Q: A helix-borne glutamate sits among oily side chains at this site on holo-ACP synthase from Micrococcales, and a nanobody is modelled against it.

The target, possibly one domain of the enzyme, reads: MILRNGVDIVDLTDLQRRMDRSQNDLLAAFLTKAEQDYVNGRVDRAGTRWAAKEATMKSLGLGLDVIGPHDVEVVDNGGAPGLILHGGAIRRARELNLTIWTLSLSHTPQFAIASVVAFGESHA

The starting nanobody reads: QVQLQESGGGLVQPGGSLRLSCAASGTDFMFRAMGWYRQAPGKERELVASISSSGSTDYAESVEGRFTISRDNVKNTLYLQMNSLKPEDTAMYYCRDSNSGSWGQGTQVTVSS

A model of the two together, with the target as the first chain:
Amino acid sequence: MILRNGVDIVDLTDLQRRMDRSQNDLLAAFLTKAEQDYVNGRVDRAGTRWAAKEATMKSLGLGLDVIGPHDVEVVDNGGAPGLILHGGAIRRARELNLTIWTLSLSHTPQFAIASVVAFGESHA
Amino acid sequence: QVQLQESGGGLVQPGGSLRLSCAASGTDFMFRAMGWYRQAPGKERELVASISSSGSTDYAESVEGRFTISRDNVKNTLYLQMNSLKPEDTAMYYCRDSNSGSWGQGTQVTVSS
């Protein structure tokens, strides 16, 4: 069995300041188009997505490829948030045999946090 | 079009230090995850260090404790501080982000007595 986790916290005051200066470029740089639509300019939603991407990348660690924020997509499944992995992230998850992912998000006016746990069976 | 430009390589003695730089273009540098790769003669390229947009770092076991990746989001520059260099660190070094298509020319690091 393999168990990996990641956690990340984002300063929403700092993120809001950066969004005020260059919102479209900033959000496109780390959010997929679907995520941008969901976030709809809200700093709390952008912050939880950023935290989730960072937490997921931490859970995967160093592999063969640089893993970027577009390789980790947060989806809204009508309740609990979920993850879709792409590119380097899904390749690394396969290397580690991580098949079950759980994500939890929270925020205050000042901070957004994400917690990721990933689980898999060790198989040859 | 040139996206990333490596520099700072050279010839050093074992135990020496070098700092590599990677100049990046574009206004979204601060949000990119970045990495340093190296390729030694007769070997495949390997990722030796990575840094997330938030500054979280990760390292290959072979360089951990000796190399430090960092970024300057004002100058749009990625760095690799290489200390306690060994002959085994001799390689062409490249920087990349997760979106890079083709490899640049890199910067040569040679550690030789």

How do they meet?

A: Every structure and outcome here is a prediction, with no measurement behind it. Numbering runs sequentially along each chain, without an antibody scheme. The glutamate is target E54, which hydrogen-bonds with the nanobody's CDR2 residues S52, S53 and S54. In CDR1, F31 rests on target L26, A29 and W50. Framework residues Y37 and L47, along with D58 and S98, cover a target loop from G61 to V66.

Q: That nanobody is the initial reference. Its S52 hydrogen-bonds to target E54. Is binding up, down or flat after the replacement S52→K?

A: Far down, in the prediction. The mutant has no reliable docked position. Lysine complements glutamate in charge, but is probably too long for this spot.

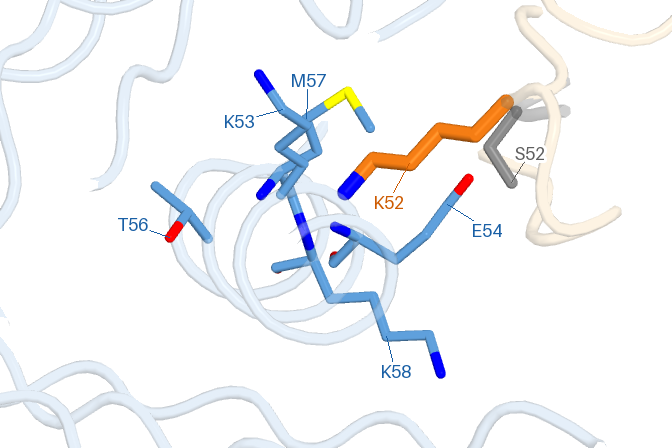
S52→K overlaid on the reference pose near target E54, M57 and K58, with the old side chain gray, the new one orange and target residues blue. Throughout, dashed lines are the polar contacts of just the one model drawn; the text follows the consensus of the predictions, so the two can differ.

Q: N99 in CDR3 has no consistent target contact. How does N99→S stack up against the reference?

A: Behind it on predicted binding. The mutant cannot be placed with confidence, and the contacts do not explain why.

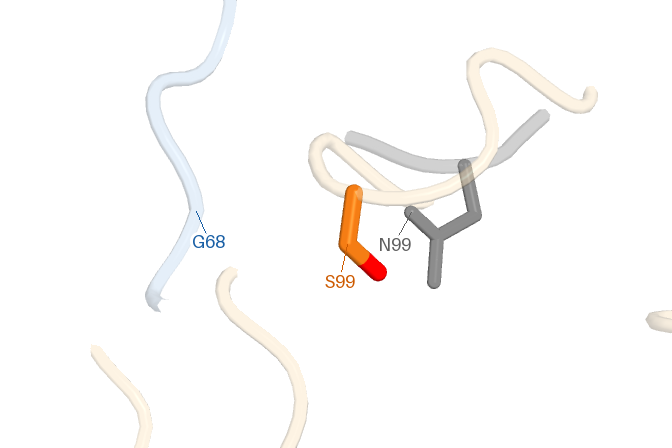
N99→S overlaid on the reference pose near target G68.

Q: F31 touches target L26, A29 and W50, while S53 bonds to target E54. With F31→M and S53→Q, would binding suffer?

A: No, it is predicted to improve, and this becomes the reference. M31 covers the same patch, while Q53 keeps the hydrogen bond and also reaches target W50 and P69. Glutamine's extra reach may help, though the two effects cannot be separated.

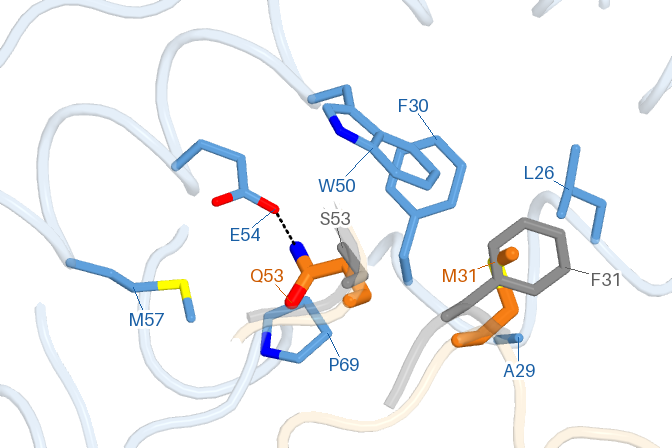
F31→M and S53→Q among target L26, A29, W50, E54 and P69.

Q: S52 bonds to target E54, and S56 grazes target E54 and K58. Do S52→T and S56→Y leave binding intact?

A: Yes, and they improve it in the model, so both carry forward. T52 keeps the bond and adds packing against target M57, while Y56 lies against target K58. An added methyl group and an aromatic ring plausibly bury more surface, but either could account for the gain.

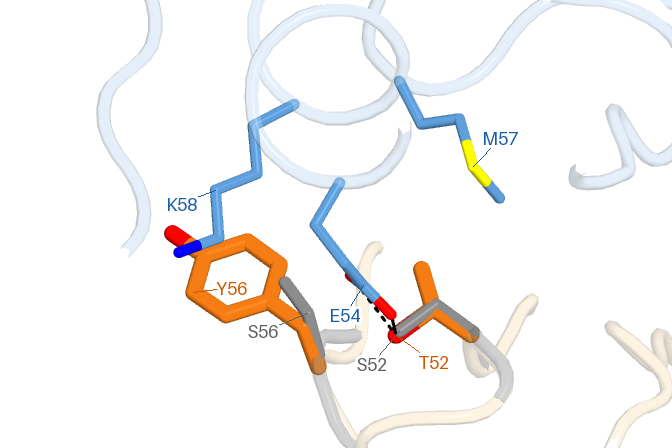
S52→T and S56→Y beside target E54, M57 and K58.

Q: Y56 now rests on target K58, and S98 in CDR3 skims target V66 through P69. Up, down or flat after Y56→S with S98→E?

A: Computed binding is sharply down, and no dependable pose emerges. Losing the ring may hurt, as may putting a charge beside a largely nonpolar stretch.

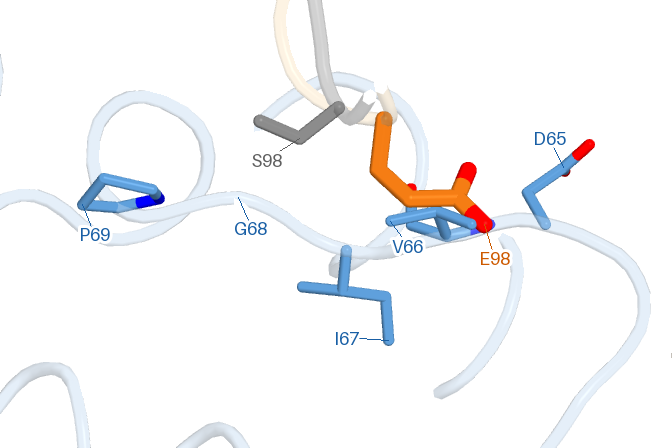
S98→E overlaid on the reference pose beside target D65 through P69.

Q: D58 in CDR2 lies against target G61 and L62, bonding to the latter's backbone, and S98 skims the loop further along. How does D58→K with S98→E compare with the reference?

A: Far behind in predicted binding, with no settled placement. Lysine cannot accept a hydrogen bond as aspartate can, but S98→E is shared with the previous mutant and could be responsible too.

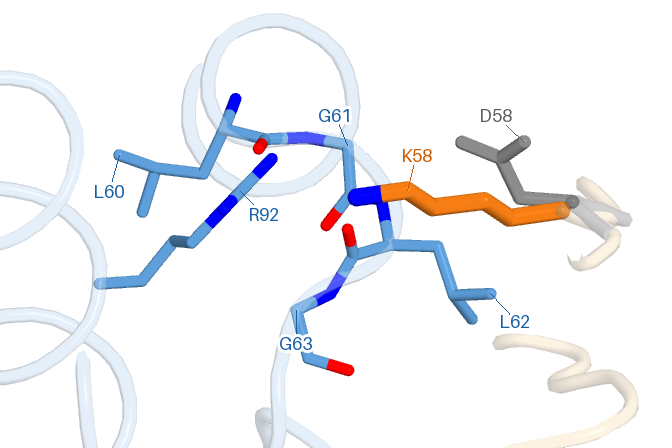
D58→K overlaid on the reference pose near target G61, L62, G63 and R92.

Q: A33 in CDR1 brushes target M57 and V66 through G68, overlapping the stretch S98 skims. Would binding suffer with A33→Y and S98→N?

A: Yes, it is expected to suffer badly. The model finds no convincing arrangement. Tyrosine may be too bulky so near the loop, although the asparagine could also contribute.

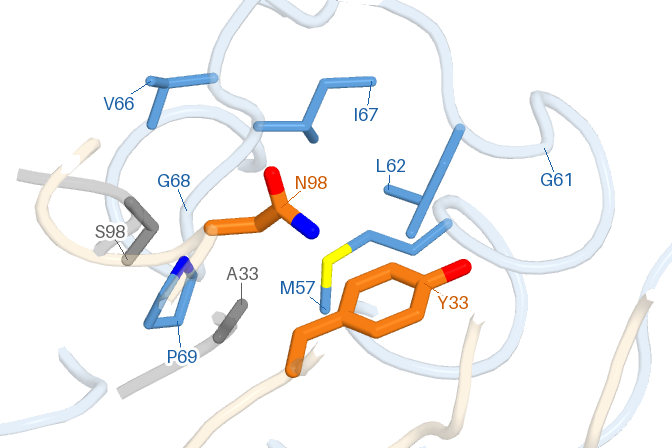
A33→Y and S98→N near target M57, L62 and V66 through P69.

Q: M30 in CDR1 lightly touches target R18, and Y56 leans on target K58. Does binding get worse or better with M30→I and Y56→S?

A: Worse, the prediction says. I30 still only brushes R18. S56 touches target K58 and bonds to E54, and Q53 gains contact with target M57, but the backbone of nanobody S54 loses its bond to E54. The new contacts may not repay the loss of that bond and the ring, though I30 could share the blame.

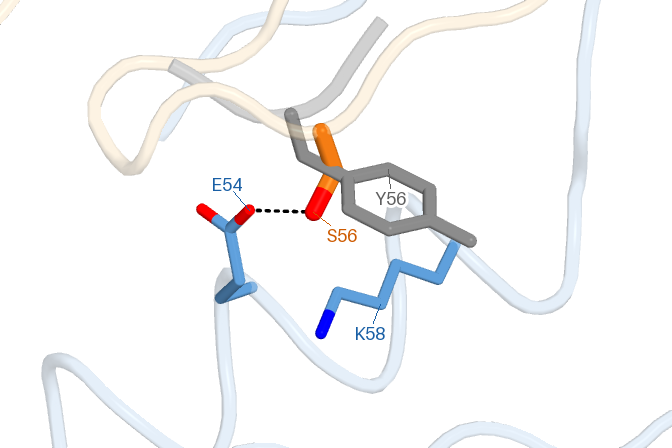
Y56→S beside target E54 and K58.

Q: Nanobody S54 hydrogen-bonds to target W50 and nestles against E54, bonding to it through both side chain and backbone. Does S54→T leave binding intact?

A: No, it greatly impairs predicted binding. T54 presses against both target residues and keeps a bond to E54, but the backbone bond and the bond to W50 disappear. The branched side chain probably stops CDR2 from seating closely.

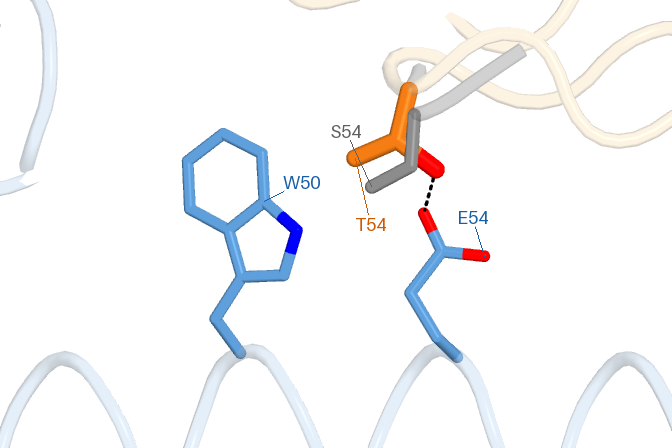
S54→T beside target W50 and E54.

Q: T52 bonds to target E54 and touches M57. Up, down or flat after T52→A?

A: Steeply down, as modelled. A52 scarcely reaches E54 and leaves M57, while nanobody S54 loses its bond to target W50 and its backbone bond to E54. This suggests that the hydroxyl at 52 also helps position its neighbours.

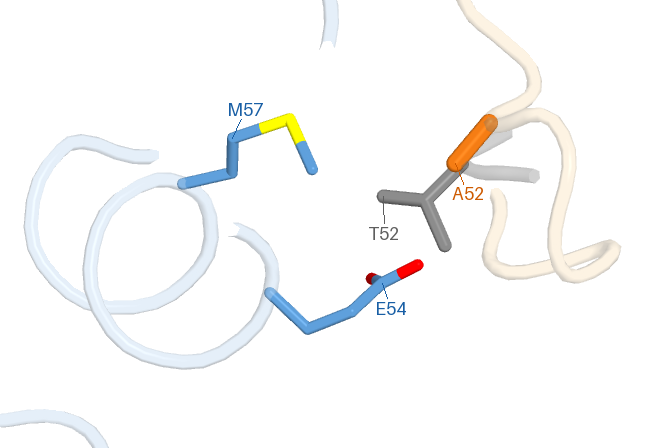
T52→A beside target E54 and M57.

Q: S54→G removes the side chain that bonds to target W50 and E54. How does that mutant stack up?

A: Ahead on predicted binding, and it becomes the reference. G54 keeps only the backbone bond to E54, while nanobody Q53 now packs against E54 and D28 meets target A29. Together with the threonine result, this suggests that a close backbone approach matters more here than side-chain bonds.

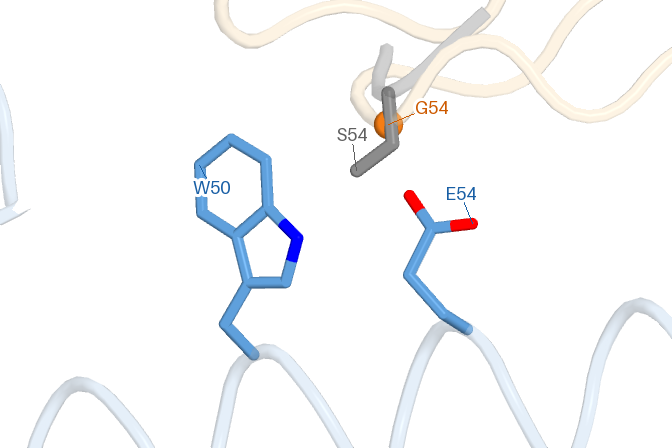
S54→G beside target W50 and E54.

Q: Q53 touches target W50, M57 and P69 and both packs and bonds with E54. D58 bonds to target L62's backbone. Would Q53→S with D58→E make binding suffer?

A: Yes, in the model it would. S53 bonds to target W50 and E54 but gives up glutamine's packing. E58 still lies on target G61 and L62, without the backbone bond, perhaps because it is too long. Either loss could explain the decline.

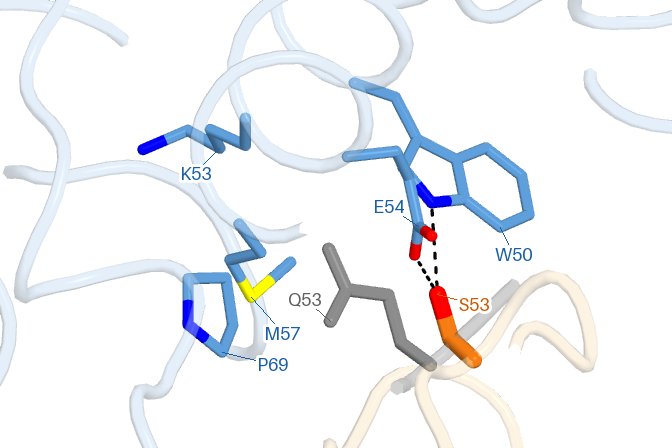
Q53→S among target W50, E54, M57 and P69.

Q: T52 contacts target E54 and M57, while Y59 in CDR2 just grazes target L62. Worse or better with T52→R and Y59→I?

A: Much worse, by prediction. R52 forms a salt bridge with E54 and still touches M57, and I59 still grazes L62. However, Q53 loses its hold on target E54, and D58 loses its bond to target L62. Accommodating the long arginine probably disturbs them, in keeping with the lysine result, although I59 is not ruled out.

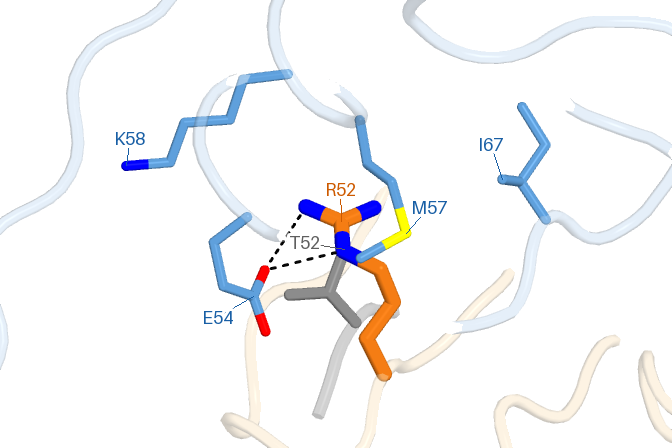
T52→R near target E54, M57, K58 and I67.

Q: A33 now skims target V66 through P69, and D97 in CDR3 hardly reaches target V66. Do A33→T and D97→E leave binding intact?

A: No, computed binding weakens. T33 packs against target V66 and I67 and bonds to the I67 backbone, while E97 remains marginal. The contacts increase, so they do not explain the loss.

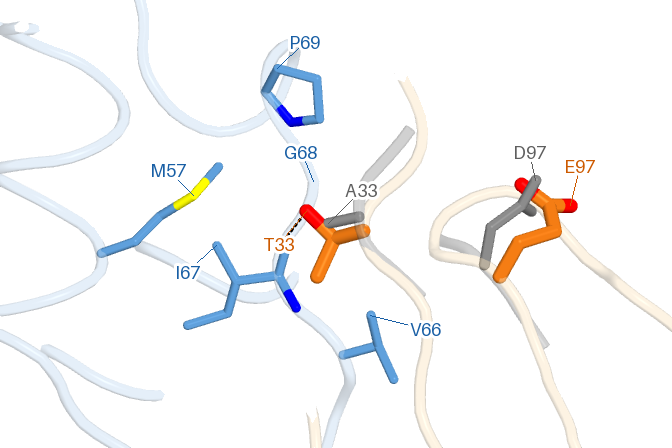
A33→T and D97→E near target M57 and V66 through P69.

Q: S50 in CDR2 brushes target L62, and T52 contacts target E54 and M57. Up, down or flat after S50→L with T52→S?

A: About flat in the prediction, so the reference stays. L50 packs against L62, and S52 keeps the E54 bond but loses M57. Nanobody D58 also slips off target G61. The leucine's added packing may offset those losses.

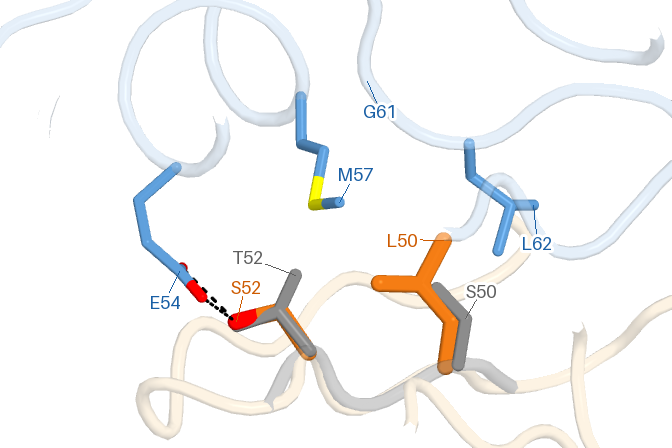
T52→S and S50→L beside target E54, M57, G61 and L62.

Q: Q53 spans target W50, E54, M57 and P69, and G54's backbone bonds to E54. How does Q53→S with G54→L compare with the reference?

A: Far behind on modelled binding. S53 merely grazes target A29 and P69, L54 meets target W50 but loses the backbone bond, and D58 leaves target G61. Leucine's bulk likely holds CDR2 away from the glutamate, on top of any cost of losing glutamine.

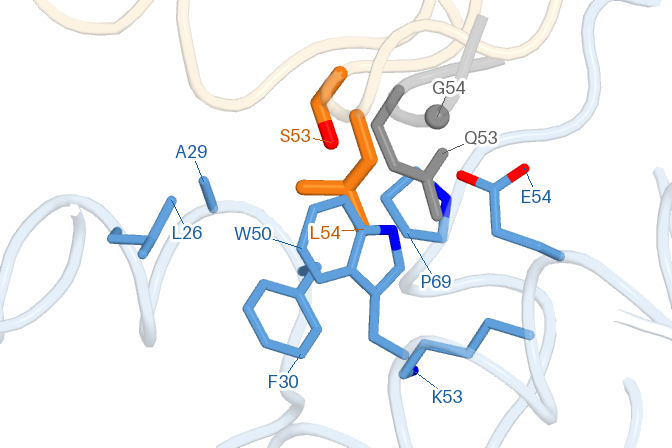
Q53→S and G54→L among target A29, W50, E54 and P69.

Q: Y59 makes only glancing contact with target L62. Would binding suffer with Y59→Q?

A: No, it is expected to hold about steady, and the reference is unchanged. Q59 touches L62 just as lightly, so this side chain probably contributes little to the interface.

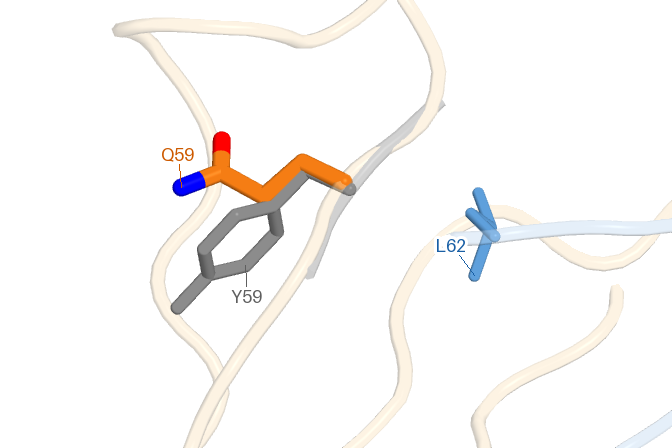
Y59→Q beside target L62.

Q: Which design comes out best overall?

A: The one carrying F31→M, S52→T, S53→Q, S54→G and S56→Y. Its predicted binding is far better than the starting nanobody's, and its interface is modelled with confidence.

Its sequence is: QVQLQESGGGLVQPGGSLRLSCAASGTDFMMRAMGWYRQAPGKERELVASITQGGYTDYAESVEGRFTISRDNVKNTLYLQMNSLKPEDTAMYYCRDSNSGSWGQGTQVTVSS

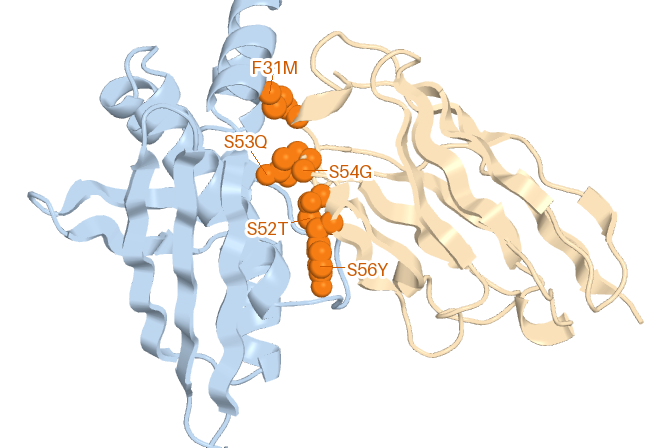
The whole final complex, with the target pale blue, the nanobody pale orange and side chains that differ from the start as orange spheres.

Q: What does this target want from a binder?

A: The predictions favor a close, uncharged fit of CDR2 around target E54. That means a small hydroxyl-bearing residue at nanobody position 52 and glycine at 54, which bonds through its backbone. They also favor glutamine at 53, reaching target W50, M57 and P69, and tyrosine at 56 against target K58, though the evidence for those comes from paired replacements.

Nonpolar contacts flank that core. Nanobody M31 covers target L26, A29, F30 and W50, with M30 and D28 alongside. On the target loop, nanobody L47 supplies hydrophobic packing, S98 touches V66, and Y37 and D58 bond to the backbones of V66 and L62 respectively.

The predictions argue against alanine or long positive side chains at 52, even with a salt bridge on offer, and against branched or bulky ones at 54. They also favor keeping N99 and, less certainly, A33, D58, D97 and S98, which change only in pairs. Throughout, extra contacts alone are a poor guide to better predicted binding.